# Side-chain substitutions in a minibinder against a Parabacteroides DUF3876 protein

The starting design was an 81-residue helical minibinder that lay across the β-strands of its target, a DUF3876 domain-containing protein from Parabacteroides. All structures and binding effects described here were computed, and none was tested experimentally.

Target sequence: MNELRDILKMVQVVQCECFGTEVTIAIFTNQKYFSVHVQRADRDYEVVYSDKFYSTETLAINTKKFAGLYAFVVDEAFRIGYTLIGNKFTKVENRCEAG

Starting binder sequence: GPPPKSEEEVEEVRRELNEMALNGEYDEVIEELKELLGDEEKVERIVEKYVEEGMNEEEVVFMSIDDVMIMLIQRVRRANQ

Helix 4 of the binder supplied most of the interface. Its Met63, Asp66 and Asp67 gathered around target His37, while Met69, Ile70 and Ile73 rested against target Phe28. Near one end of the helix, Glu58 and Glu59 met target Lys32, Lys52 and Tyr54, and near the other, Gln74 reached target Gln39 and Tyr45. Helices 1 and 3 and the loop residue Met55 added flanking contacts. Every substitution below was made in the binder.

## Asp66Asn

Asp66Asn reduced predicted binding relative to the starting design. Asp66, in the middle of helix 4, had lain against target Phe28 and His37 and hydrogen-bonded to Ser35. The asparagine variant could not be placed reliably on the target. Because the amide is nearly the same size as the carboxylate, the charge or the hydrogen-bond acceptor pattern probably mattered.

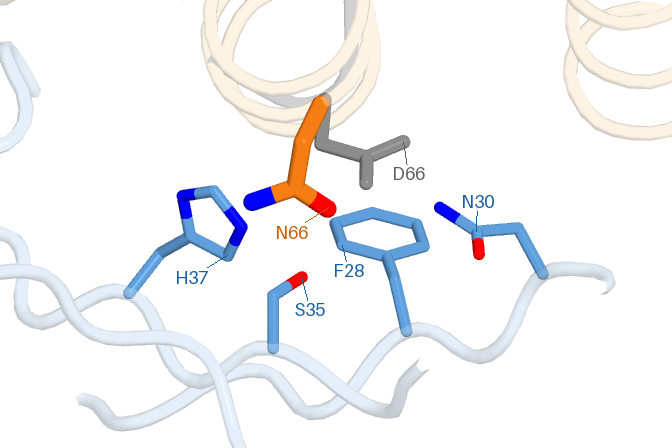
Asp66Asn overlaid on the earlier pose, with the old side chain in gray, the new one in orange, and target Phe28, Asn30, Ser35 and His37 in blue. Throughout, dashed lines are the polar contacts of just the one model drawn; some don't hold up in repeat predictions, and the text doesn't count them.

## Arg14Glu/Lys49Ala

The Arg14Glu/Lys49Ala variant scored below the starting design. Arg14 in helix 1 and Lys49 in helix 3 had hydrogen-bonded to the target backbone at Thr29 and Val47, respectively. Neither replacement side chain can donate such a bond, which may explain why the variant's position became uncertain.

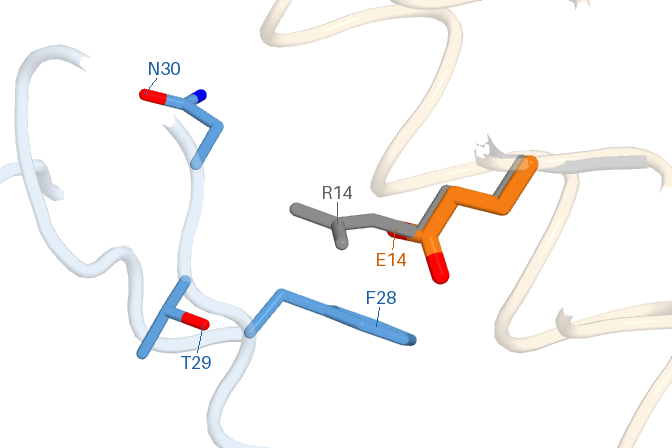
Arg14Glu overlaid on the earlier pose beside target Phe28, Thr29 and Asn30.

## Met69Val/Ile70Leu

With Met69Val/Ile70Leu in helix 4, the modelled interaction became much stronger, and this variant became the running best. Leu70 kept the isoleucine's contacts with target Ala26, Phe28 and Gln39, reached His37 as well, and formed a hydrogen bond from its backbone to Gln39. Val69 gave up the methionine's contact with target Phe28, and binder Glu58 lost its salt bridge to target Lys32. Moving the branch point outward at position 70 may have improved the fit against the strands, although this variant did not separate the two substitutions.

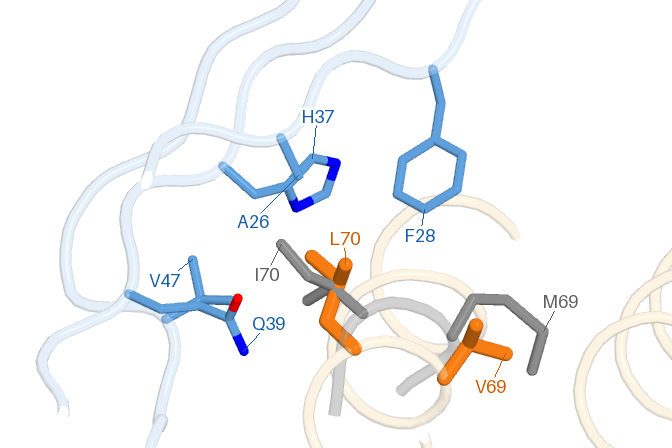
Met69Val/Ile70Leu with target Ala26, Phe28, His37, Gln39 and Val47.

## Arg14Phe/Gln74Val

Arg14Phe/Gln74Val was disfavored by the calculation. Position 14 still lay against target Phe28, and position 74, late in helix 4, still met target Tyr45. Both side chains had become hydrophobic without finding new partners, and the contacts did not explain the decline.

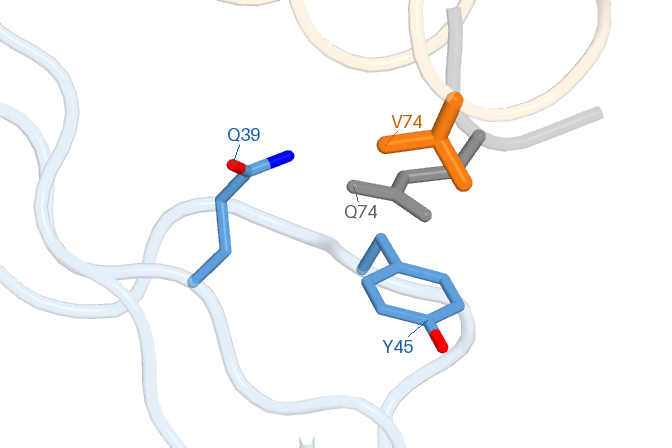
Gln74Val beside target Gln39 and Tyr45.

## Lys42Tyr

The Lys42Tyr variant was predicted to bind more weakly than the running best. Lys42 in helix 3 had formed salt bridges with target Asp44 and Glu46, whereas tyrosine only grazed Glu46. Binder Arg45 also lost its salt bridge to target Glu46, and Leu70 its backbone hydrogen bond, although Glu58 paired again with target Lys32. A neutral ring was probably a poorer match for this acidic patch.

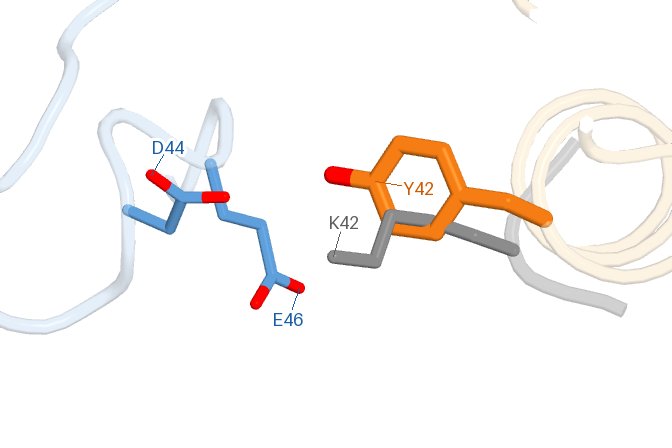
Lys42Tyr beside target Asp44 and Glu46.

## Met63Leu

Met63Leu weakened the modelled interaction. From helix 4, methionine had spanned target Ser35, His37 and Lys52, but leucine made only marginal contact with Lys52. Binder Lys49 and Tyr50 lost their hydrogen bonds to the target and Glu59 its packing against target Lys52, while binder Arg75 gained a salt bridge to target Asp44. The shorter, branched side chain seemed unable to cover the same surface.

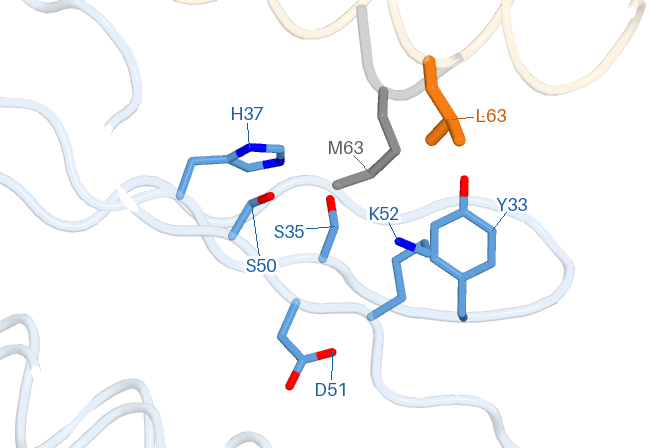
Met63Leu among target residues including Ser35, His37 and Lys52.

## Met55Tyr/Gln74Leu

Predicted binding was greatly reduced by Met55Tyr/Gln74Leu. Met55, in the loop before helix 4, had rested on target Lys52, and Gln74 on target Tyr45. The variant had no dependable binding position, so the cost could not be assigned to either the rigid ring at 55 or the loss of the amide at 74.

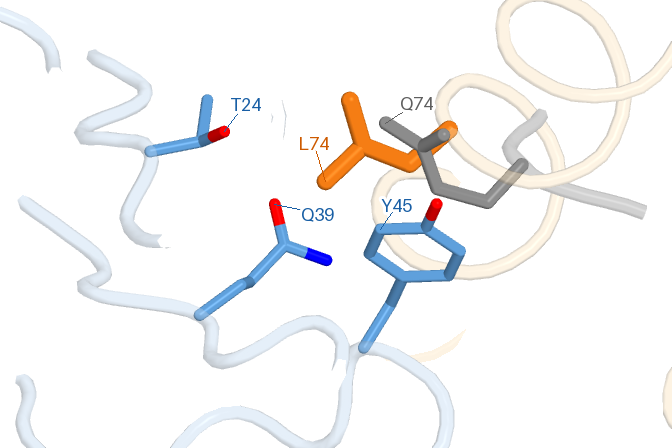
Gln74Leu with target Thr24, Gln39 and Tyr45.

## Asp67Glu/Leu70Phe

Asp67Glu/Leu70Phe scored far below the running best. Asp67 had hydrogen-bonded to target His37 and touched Val47, while Leu70, a helical turn away, covered target Ala26, Phe28, His37 and Gln39. The new complex was too uncertain to interpret. Enlarging two neighboring side chains may have crowded the helix away from the strands.

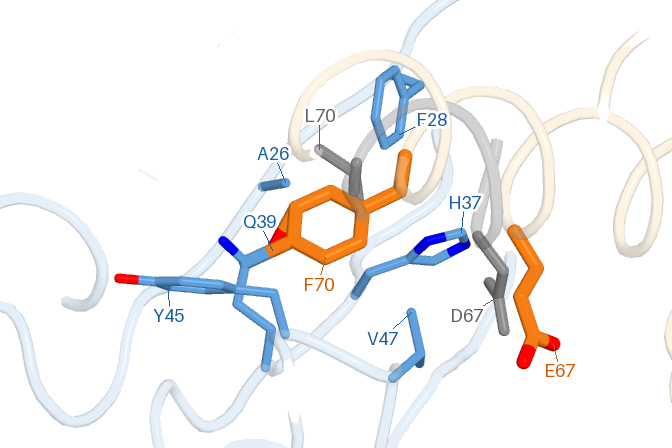
Asp67Glu/Leu70Phe facing target Ala26, Phe28, His37, Gln39, Tyr45 and Val47.

## Asp67Val

Asp67Val improved predicted binding and was carried forward. Valine gave up the aspartate's hydrogen bond to target His37 and its contact with Val47, retaining only a light touch on the histidine. Elsewhere, binder Arg14 regained its hydrogen bond to the backbone of target Thr29, and Leu22 and Glu58 settled against target Gln31 and Lys32, while binder Lys42 lost its salt bridges. The local contacts did not account for the gain, though a small nonpolar group may cost less to shield from water than a carboxylate.

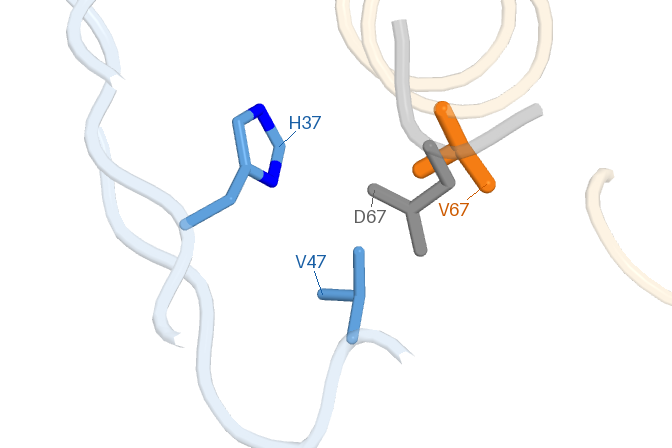
Asp67Val beside target His37 and Val47.

## Glu58Gln/Asp66Ser

The calculation strongly disfavored Glu58Gln/Asp66Ser. In the running best, Glu58 formed a salt bridge with target Lys32, and Asp66 hydrogen-bonded to target Ser35 and His37. With both charges removed from helix 4, no well-defined complex emerged. The earlier asparagine result made position 66 a plausible cause, but Glu58Gln was never examined alone.

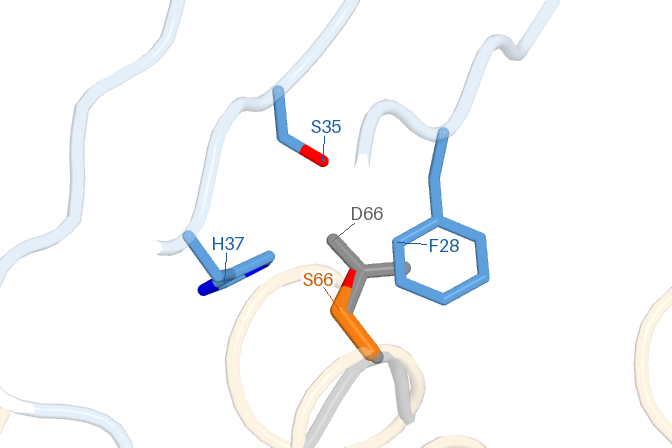
Asp66Ser overlaid on the earlier pose with target Phe28, Ser35 and His37.

## Met63Asn/Gln74Arg

The Met63Asn/Gln74Arg variant was predicted to bind much more weakly. Met63 had lain across target His37, Ser50 and Asp51, and Gln74 against target Tyr45, but the variant's placement was unreliable. A short, polar asparagine probably could not replace the methionine's packing, and the added charge at 74 may also have contributed.

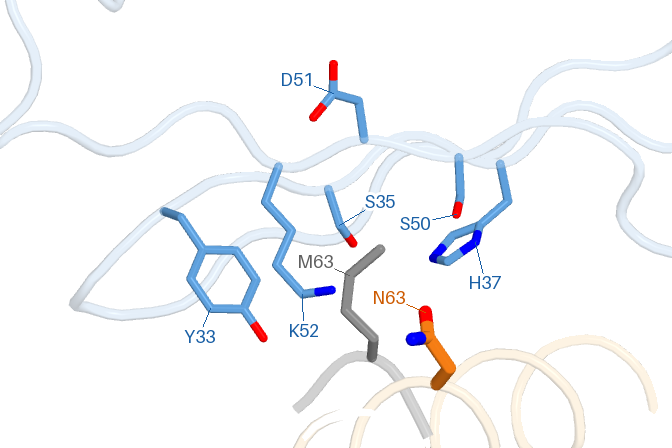
Met63Asn among target residues including His37, Ser50 and Asp51.

## Met63Val

Met63Val sharply reduced predicted binding. It removed the long side chain that had reached target His37, Ser50 and Asp51, and left the binder's position in doubt. As with leucine, insufficient reach was a likely reason, perhaps compounded by the low helix propensity of a β-branched residue.

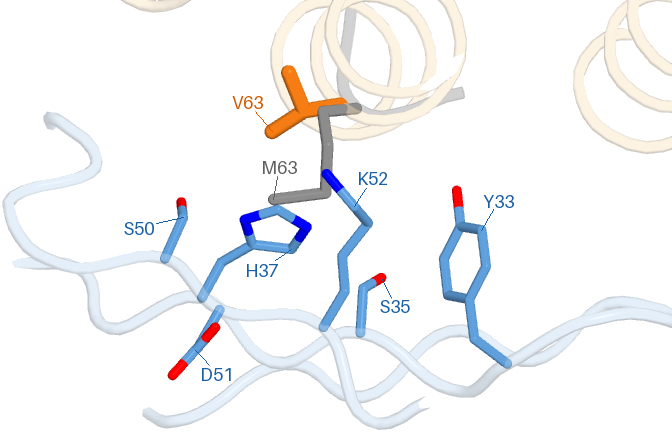
Met63Val facing target Tyr33, Ser35, His37, Ser50, Asp51 and Lys52.

## Asp66Met

With Asp66Met, the modelled interaction became far weaker. Aspartate had combined packing against target Phe28 and His37 with hydrogen bonds to Ser35 and His37, whereas the methionine variant gave no trustworthy arrangement. This site appeared to need a compact polar partner more than extra hydrophobic surface.

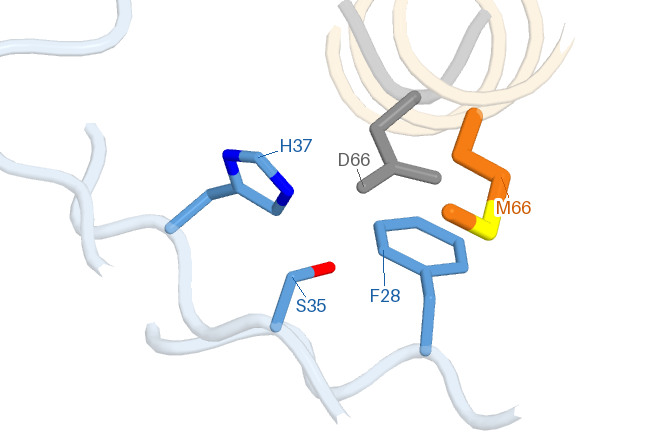
Asp66Met with target Phe28, Ser35 and His37.

## Met63His/Asp66Gln

Met63His/Asp66Gln scored far below the running best. Both original residues had contacted target His37, and their replacements could not be positioned with confidence. Histidine lacks methionine's flexibility, and glutamine is neutral and longer than aspartate. Either could have been responsible, since single substitutions had shown both positions to be sensitive.

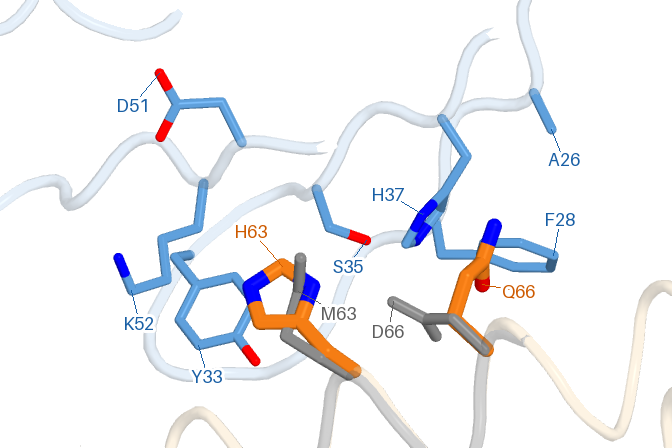
Met63His/Asp66Gln overlaid on the earlier pose, with target residues including Phe28, Ser35, His37 and Lys52.

## Phe62Leu

The Phe62Leu variant was predicted to bind much more tightly and became the running best. Phe62 in helix 4 had touched target Asn30 and Tyr33, and leucine kept only the Tyr33 contact. Its neighbor Met63, however, gained contacts with target Tyr33, Ser35 and Lys52. Removing the bulky ring may have let this part of the helix seat more closely.

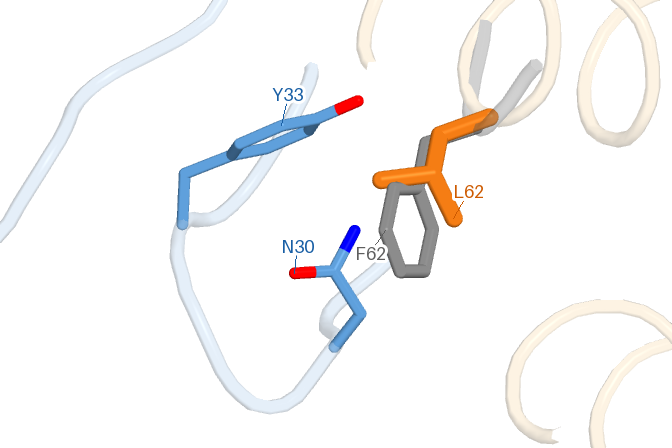
Phe62Leu beside target Asn30 and Tyr33.

## Val69Met

Val69Met left predicted binding essentially unchanged, and valine was retained. Val69 had by now come against target Phe28, whereas the restored methionine found no consistent partner, and binder Glu59 lost its packing against target Tyr54. This reversion suggested that Ile70Leu had supplied most of the earlier joint gain, although the surrounding sequence had since changed.

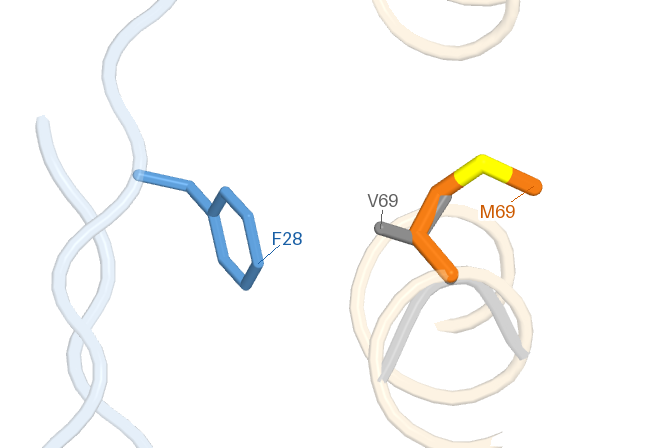
Val69Met beside target Phe28.

## Arg14Gln/Glu59Trp

Arg14Gln/Glu59Trp was strongly disfavored by the calculation. Gln14 stayed against target Phe28 but lacked the arginine's hydrogen bond to the Thr29 backbone. Trp59, early in helix 4, still touched target Lys52 and Tyr54, without the glutamate's salt bridge and hydrogen bond. Binder Leu22, Met55 and Glu58 also lost packing contacts. Packing alone apparently could not replace the polar interactions at one or both positions.

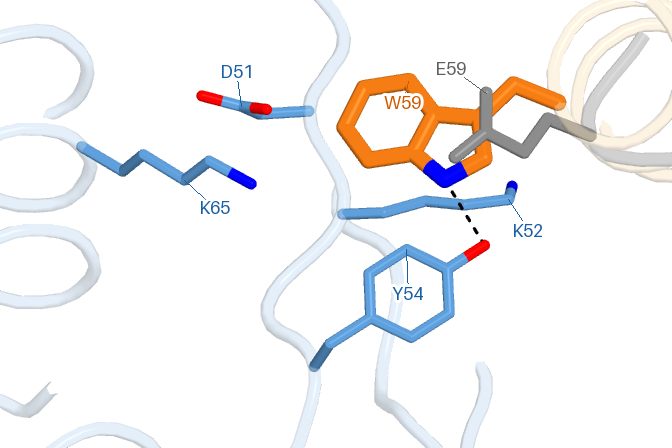
Glu59Trp with target Asp51, Lys52, Tyr54 and Lys65.

## Glu53Ala

Glu53Ala scored about level with the running best and was not adopted. Neither side chain at this helix 3 position made lasting contact with the target, consistent with the neutral result. Binder Glu59 and Met63 lost packing against target Tyr54 and Lys52, respectively, at no evident cost.

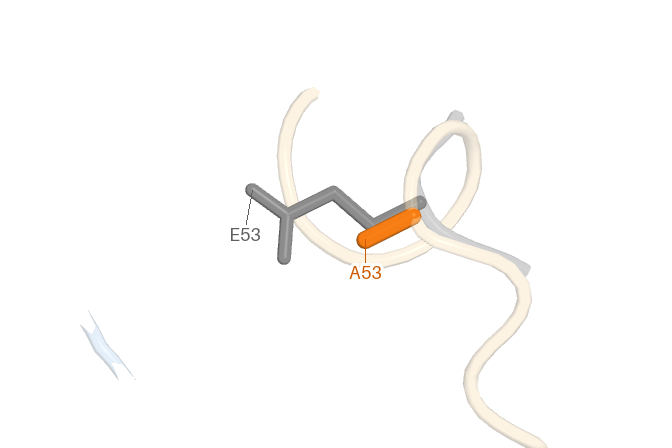
Glu53Ala, with no target residue near enough to be drawn.

## Asn18Gln/Val67Leu

Asn18Gln/Val67Leu made the modelled interaction much weaker. Asn18 in helix 1 had only brushed target Thr29 and Asn30, and glutamine gained a hydrogen bond to the Thr29 backbone. Leu67 touched target Val47, as valine did in the running best. However, binder Tyr50 lost its hydrogen bond and packing with target Ser50, and Met55 lost contact with target Lys52. One or both longer side chains may have shifted the binder enough to loosen that flank.

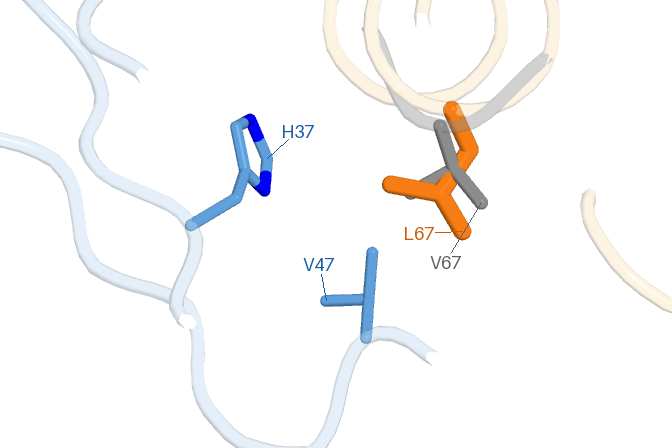
Val67Leu beside target His37 and Val47.

## The final design: Phe62Leu/Asp67Val/Met69Val/Ile70Leu

The best design overall carried Phe62Leu/Asp67Val/Met69Val/Ile70Leu, all in helix 4. It scored far above the starting design, and its interface was predicted with confidence.

Final binder sequence: GPPPKSEEEVEEVRRELNEMALNGEYDEVIEELKELLGDEEKVERIVEKYVEEGMNEEEVVLMSIDVVVLMLIQRVRRANQ

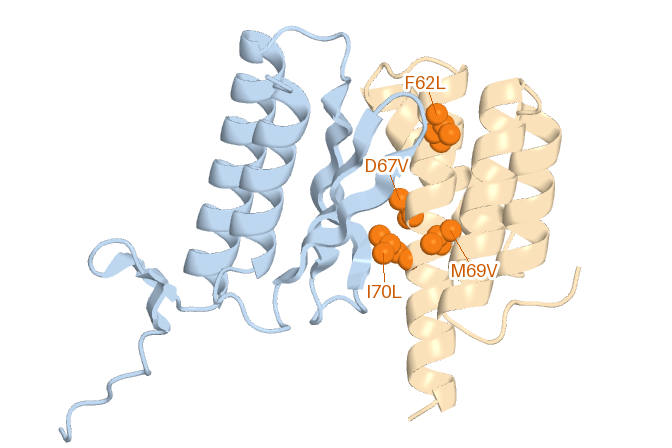
The final complex, with the target in pale blue, the binder in pale orange, and side chains that differ from the start as orange spheres.

The predictions favored a helix laid across the target's strands and anchored by binder positions 63, 66 and 70. At 63 they preferred a long, flexible methionine, which spread over target Tyr33, Ser35, His37 and Ser50 through Lys52. At 66 they preferred aspartate, hydrogen-bonded to target Ser35 and His37. Leucine suited position 70, against target Ala26, Phe28, His37 and Gln39. Around these anchors, modest aliphatic side chains did best, namely leucine at 62 and valine at 67, while position 69 accepted valine or methionine.

At the margins, the favored design kept Arg14 bonded to the backbone of target Thr29 and Tyr50 to target Ser50. Its Glu58, Glu59 and Arg78 paired with target Lys32, Lys52 and Asp44, and its Met55 and Gln74 lay against target Lys52 and Tyr45. Support for each of these binder residues was less direct, because they were changed only in pairs or not at all.

The calculations argued against shortening or branching Met63, replacing the carboxylate at 66, or putting tyrosine in place of Lys42 opposite the target's acidic patch. Variants with larger side chains at 67 or 70, or without Arg14, also fared poorly, though each carried a second substitution. Overall, the predictions favored keeping the central methionine and aspartate and surrounding them with side chains small enough to leave the rest of the interface in place.